# Fitting a minibinder to a Nitrospira GST N-terminal domain

A protein surface that mixes aromatic rings, charged side chains and loop backbone poses a chemical problem: a partner must cover the greasy parts without stranding polar groups away from water. This was the task for a 73-residue helical minibinder against a GST N-terminal domain-containing protein from an unclassified Nitrospira. All structures and outcomes here were computed by a predictive model, and none was measured.

Target sequence: MALTFYHVRWCPDCAVVRDRLSELKLSYEDVVVPDFRPMRKQVYEVSGQYYVPVLKDGDTVLTETHDILAHLQTHYEKAQP

Starting binder: SERVERFMEENFGRFRALIREGRLPRGRIDDEVEAIYRELLKMASEEEARLLMREFREEMLEDHAMIERARAQ

The target's site comprised Trp10, Pro34, Asp35, Phe36 and Arg40 in loops, and Pro12, Arg37, Pro38, Met39 and Lys41 in helices. Each design was made from, and compared with, the best so far, called the parent. The starting binder had no reliably predicted position on the target.

## Design 1: Leu52 to Gly

Changing Leu52 to Gly, in the binder's third helix, came out behind in the prediction. Neither version docked convincingly, so contacts could not explain this, although glycine generally destabilizes helices.

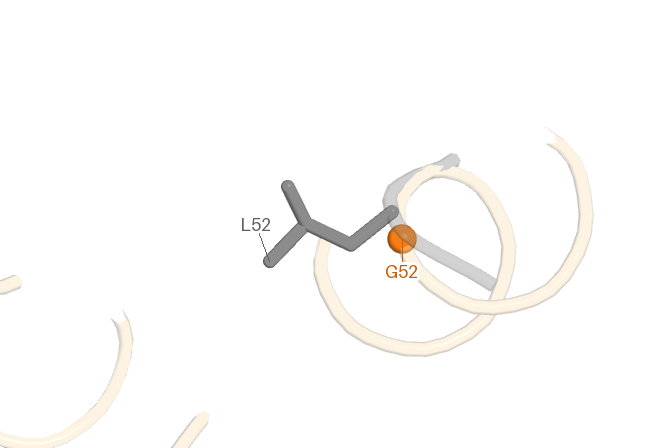
Leu52 to Gly, with the old binder overlaid on the new pose and no target residue near enough to draw; close-ups show old side chains gray, new ones orange and target residues blue. Throughout, dashed lines are the polar contacts of just the one model drawn; a bond that most other predictions lack is treated as absent in the text.

## Design 2: Arg20 to His and Glu62 to Asn

Arg20 to His in the first helix, with Glu62 to Asn in the third, also came out behind. The binder's placement remained uncertain, leaving no contacts to interpret, and the starting sequence stayed the parent.

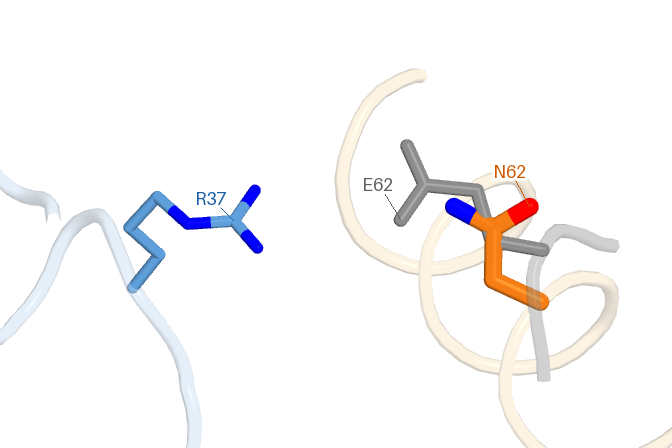
Glu62 to Asn, shown with the target's Arg37.

## Design 3: Glu59 to Gln

Glu59 to Gln, in the third helix, came out far ahead in the prediction and became the parent. The binder now had a well-defined pose, with Gln59 hydrogen-bonded to the backbone of the target's Asp35 and Arg37 and resting against Phe36 and Arg37. Unlike charged glutamate, glutamine can donate as well as accept hydrogen bonds, which probably suited this stretch of backbone.

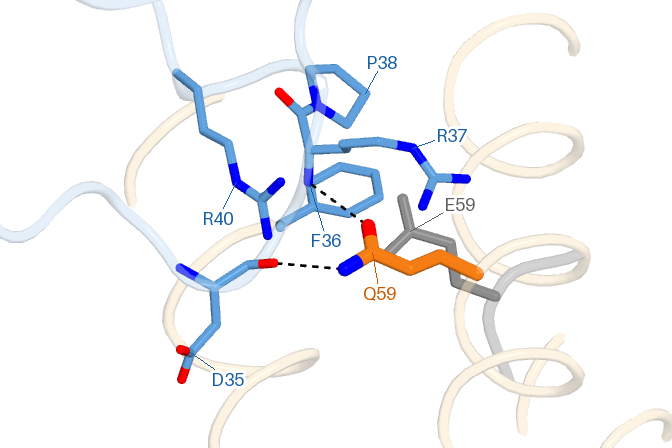
Glu59 to Gln, with target residues Asp35, Phe36, Arg37, Pro38 and Arg40.

## Design 4: Glu55 to Gln and Gln59 to Trp

Two third-helix changes, Glu55 to Gln and Gln59 to Trp, left the design far behind. Glu55 had lain against the target's Phe36 and Pro38 while Gln59 held the backbone; now the pose was uncertain again. Replacing a slender amide with a bulky ring was the likelier cause, though neither change was tested alone.

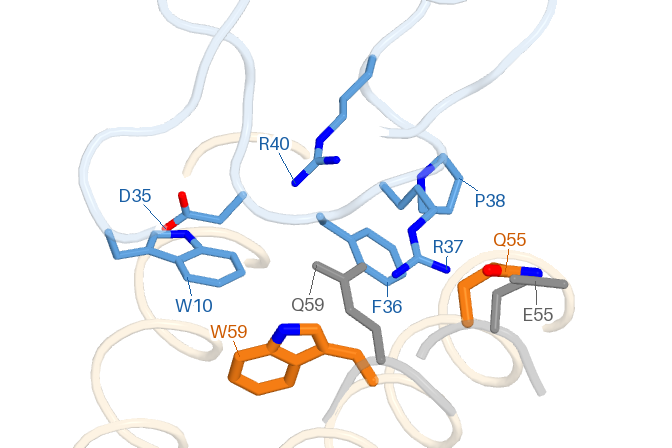
Gln59 to Trp and Glu55 to Gln, with target residues Trp10, Asp35, Phe36, Arg37, Pro38 and Arg40.

## Design 5: Glu9 to Met

Glu9 to Met, in the first helix, came out level and was not kept. Glu9 had touched the target's Pro34 and Asp35 and hydrogen-bonded to the backbone of Asp35 and Phe36, but sat near Asp35's negative charge. Methionine contacted Pro34 and Met39 instead. Nonpolar packing and relief from repulsion may have offset the lost bonds.

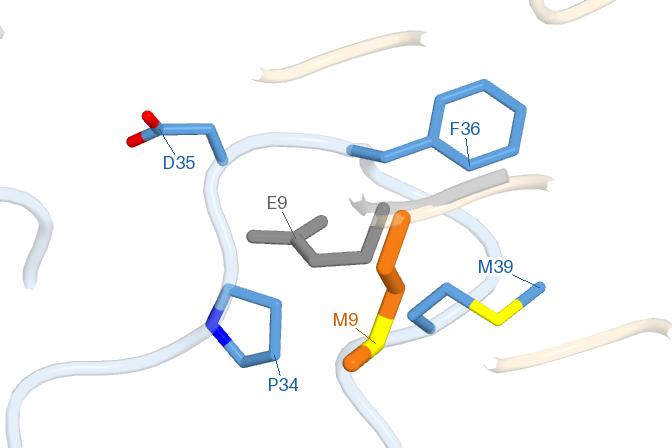
Glu9 to Met, with the target's Pro34, Asp35, Phe36 and Met39.

## Design 6: Asp63 to Tyr

With Asp63 changed to Tyr in the third helix, the prediction put the design ahead, and it became the parent. Both residues met the target's Trp10, but an aromatic ring plausibly covered it better than a small carboxylate. The binder's Arg16 also gained a salt bridge to the target's Asp35.

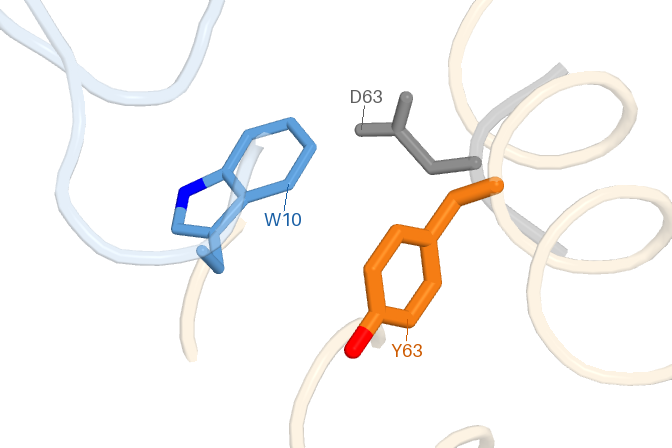
Asp63 to Tyr, beside the target's Trp10.

## Design 7: Glu5 to Leu and Arg16 to Gln

Glu5 to Leu and Arg16 to Gln, both in the first helix, came out far behind. Leu5 still touched the target's Met39 but lost the salt bridge to Lys41. Gln16 lay against Asp35, without arginine's salt bridge or Trp10 contact. The binder's Glu9 also lost its Pro34 contact and its bond to the Asp35 backbone.

Binder residues Leu52, Glu55 and Met66 gained contacts with the target's Pro38, Arg37 and Trp10, respectively. This suggested a shifted pose, for which neither change could be singled out.

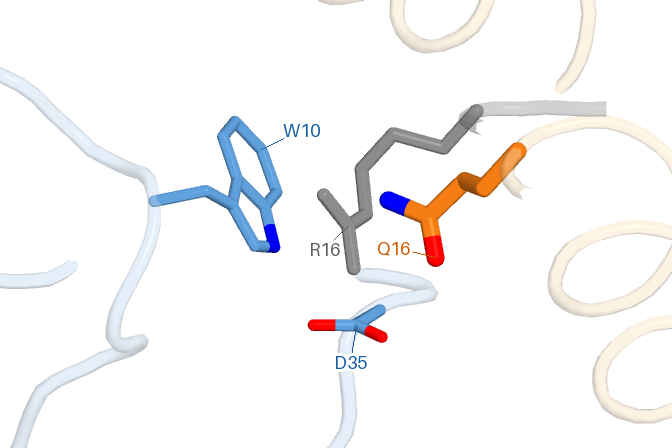
Arg16 to Gln, with the target's Trp10 and Asp35.

## Design 8: Glu9 to Asp

Shortening Glu9 to Asp put the design behind its parent. Asp9 touched only the target's Met39, although the binder's Leu52 newly reached Pro38. Aspartate apparently kept the charge while lacking the reach for either glutamate's backbone bonds or the Pro34 contact that methionine had preserved.

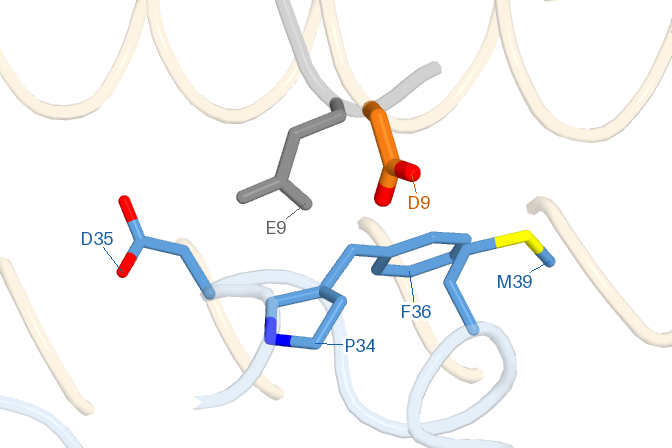
Glu9 to Asp, with the target's Pro34, Asp35, Phe36 and Met39.

## Design 9: Ala70 to Leu

Ala70 to Leu, near the end of the third helix, came out ahead in the prediction and was carried forward. Neither residue touched the target consistently, so contacts did not explain the gain.

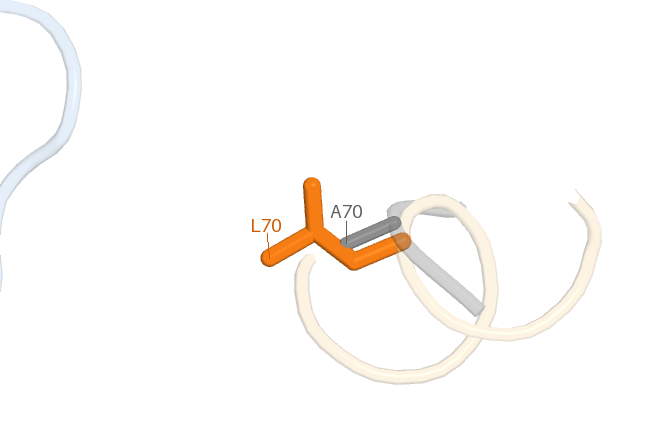
Ala70 to Leu, with no target residue near enough to draw.

## Design 10: Met60 to Ile

The prediction for Met60 to Ile came out even with the parent, which was retained. This third-helix position stayed hydrophobic and made no stable target contact either way.

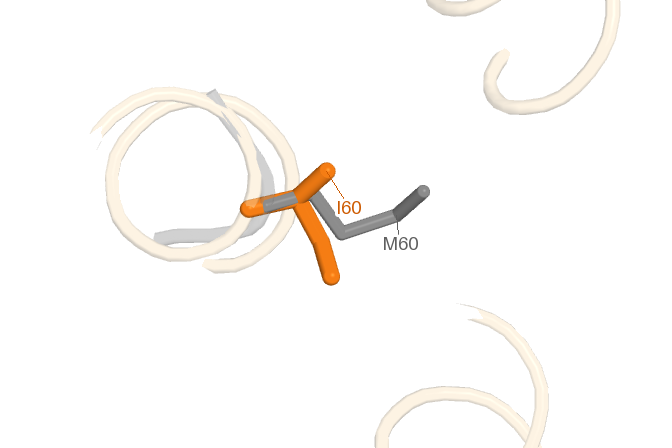
Met60 to Ile, with no target residue in range.

## Design 11: Arg16 to Met and Glu55 to Ala

Together, Arg16 to Met and Glu55 to Ala came out ahead and formed the next parent. Met16 gave up the salt bridge but lay against the target's Trp10 and Asp35, while Ala55 kept glutamate's contacts with Phe36 and Pro38. The binder's Met66 also reached Trp10. Removing charges beside nonpolar rings may have lowered the cost of shedding water, but the credit could not be divided.

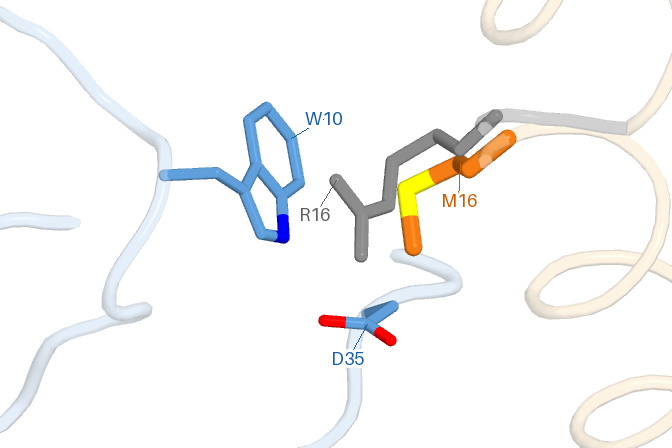
Arg16 to Met, with the target's Trp10 and Asp35.

## Design 12: Leu51 to Glu

Leu51 to Glu came out neither ahead nor behind and was set aside. This third-helix position had no lasting target contact before or after, perhaps explaining why it tolerated a charge.

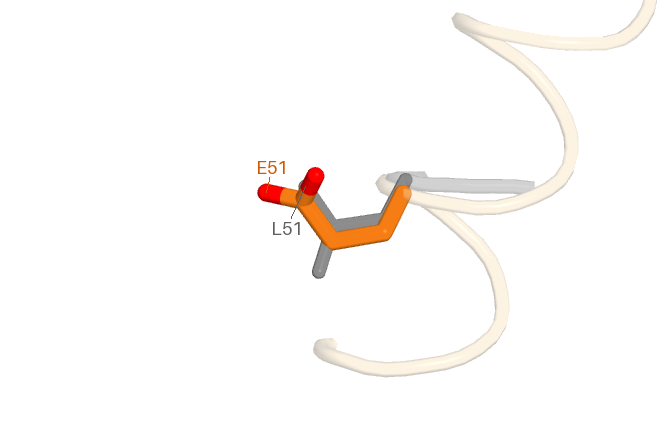
Leu51 to Glu, with no target residue close enough to show.

## Design 13: Phe12 to Met

When the binder's Phe12 became Met, the design came out behind. Both side chains reached from the first helix to the target's Asp35 and Phe36. The flat, rigid ring presumably fitted there better than a flexible chain.

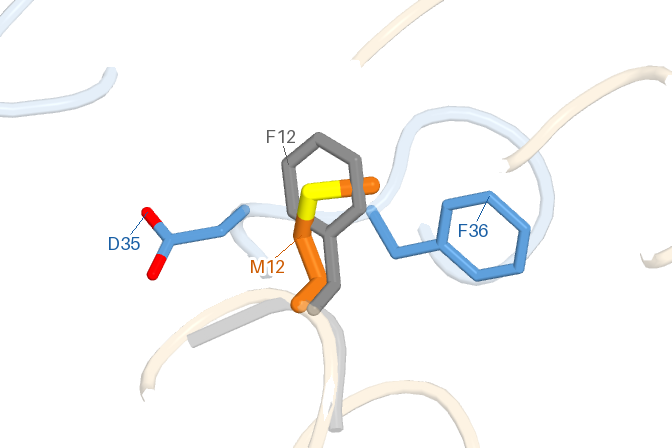
Phe12 to Met, with the target's Asp35 and Phe36.

## Design 14: Phe15 to Val and Leu51 to Glu

Phe15 to Val in the first helix, paired with Leu51 to Glu, came out level, so the parent stood. Neither position engaged the target consistently in either version.

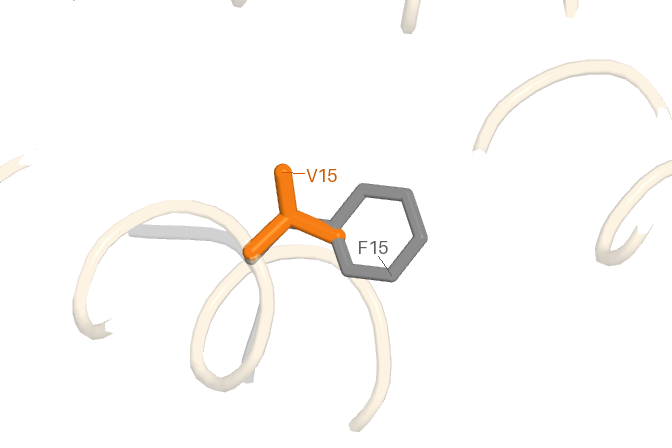
Phe15 to Val, with no target residue in range.

## Design 15: Phe15 to Val and Met60 to Ile

Combining Phe15 to Val with Met60 to Ile likewise tied with the parent and was not adopted. Both positions remained hydrophobic and without regular target contacts.

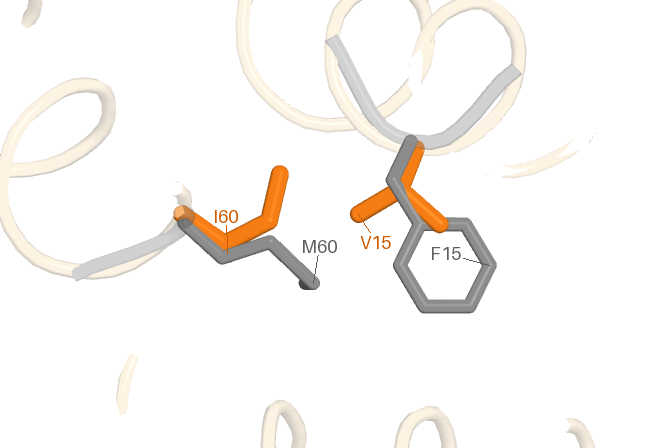
Phe15 to Val and Met60 to Ile, with no target residue near enough to draw.

## Design 16: Met66 to Thr

Met66 to Thr, in the third helix, came out far behind in the prediction. Methionine had spanned the target's Trp10 and Pro12, whereas the short, polar threonine reached only Pro12. The binder's Leu70 now touched Pro12 too, but this apparently could not replace the lost cover on Trp10.

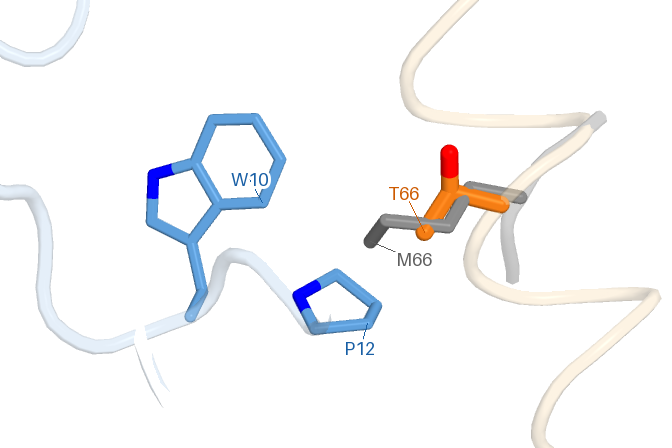
Met66 to Thr, with the target's Trp10 and Pro12.

## Design 17: Glu9 to Met and Phe15 to Leu

Glu9 to Met with Phe15 to Leu came out on a par with the parent, which stayed. Met9 again traded backbone hydrogen bonds for packing against the target's Pro34 and Met39. Position 15 still had no consistent target partner.

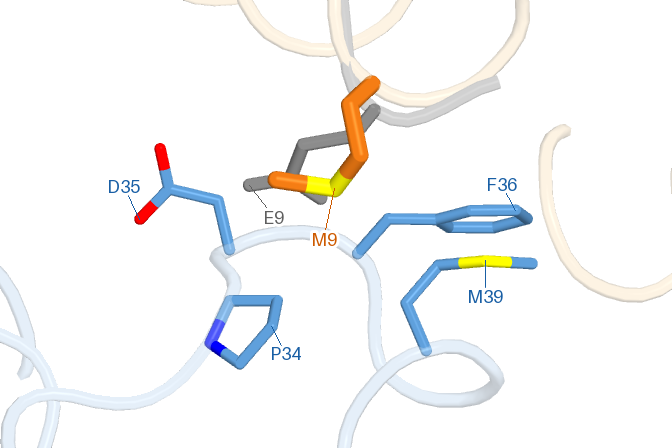
Glu9 to Met, with the target's Pro34, Asp35, Phe36 and Met39.

## Design 18: Met8 to Gln and Glu9 to Arg

Met8 to Gln and Glu9 to Arg, neighbors in the first helix, came out far behind. Gln8 kept methionine's contact with the target's Phe36 and added Met39. Arg9 lost glutamate's packing and backbone bonds and made no lasting contact, even with the oppositely charged Asp35. That loss, or a polar amide against Phe36, could have been responsible.

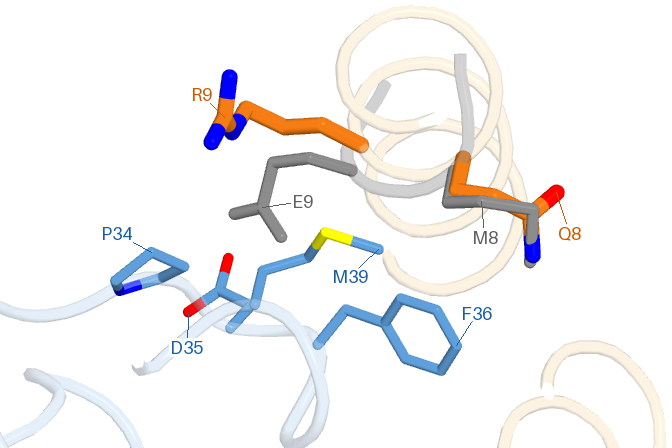
Glu9 to Arg and Met8 to Gln, with the target's Pro34, Asp35, Phe36 and Met39.

## The resulting binder

Design 11 was the best overall, far ahead of the start and with a confidently predicted interface. It carried Arg16 to Met, Glu55 to Ala, Glu59 to Gln, Asp63 to Tyr and Ala70 to Leu.

Final binder: SERVERFMEENFGRFMALIREGRLPRGRIDDEVEAIYRELLKMASEEEARLLMRAFREQMLEYHAMIERLRAQ

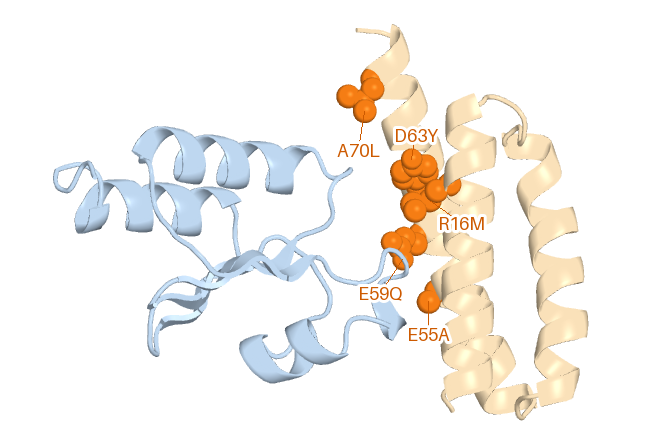
The final complex, with the target pale blue, the binder pale orange and side chains that differ from the start as orange spheres.

## What this target wants from a binder

The predictions favored glutamine at binder position 59, bonded to the backbone of the target's Asp35 and Arg37, along with largely nonpolar cover for the target's aromatic rings. The binder's Met8, Phe12, Ala55 and Phe56 surrounded the target's Phe36, while Met16, Tyr63 and Met66 covered Trp10. Rings were preferred at positions 12 and 63, and a long hydrophobic chain at 66.

Binder position 9 accepted Glu or Met, both of which reached the target's Pro34. Glu5 and Glu62 formed salt bridges with the target's Lys41 and Arg37, respectively, though neither was tested alone. Leu70 was favored for unclear reasons, and positions 15, 51 and 60 tolerated the changes tried.

The predictions argued against Asp at binder position 9, Met at 12, Glu at 59 and Thr at 66. Arg9 and Trp59 also looked worth avoiding, although each appeared only alongside another change.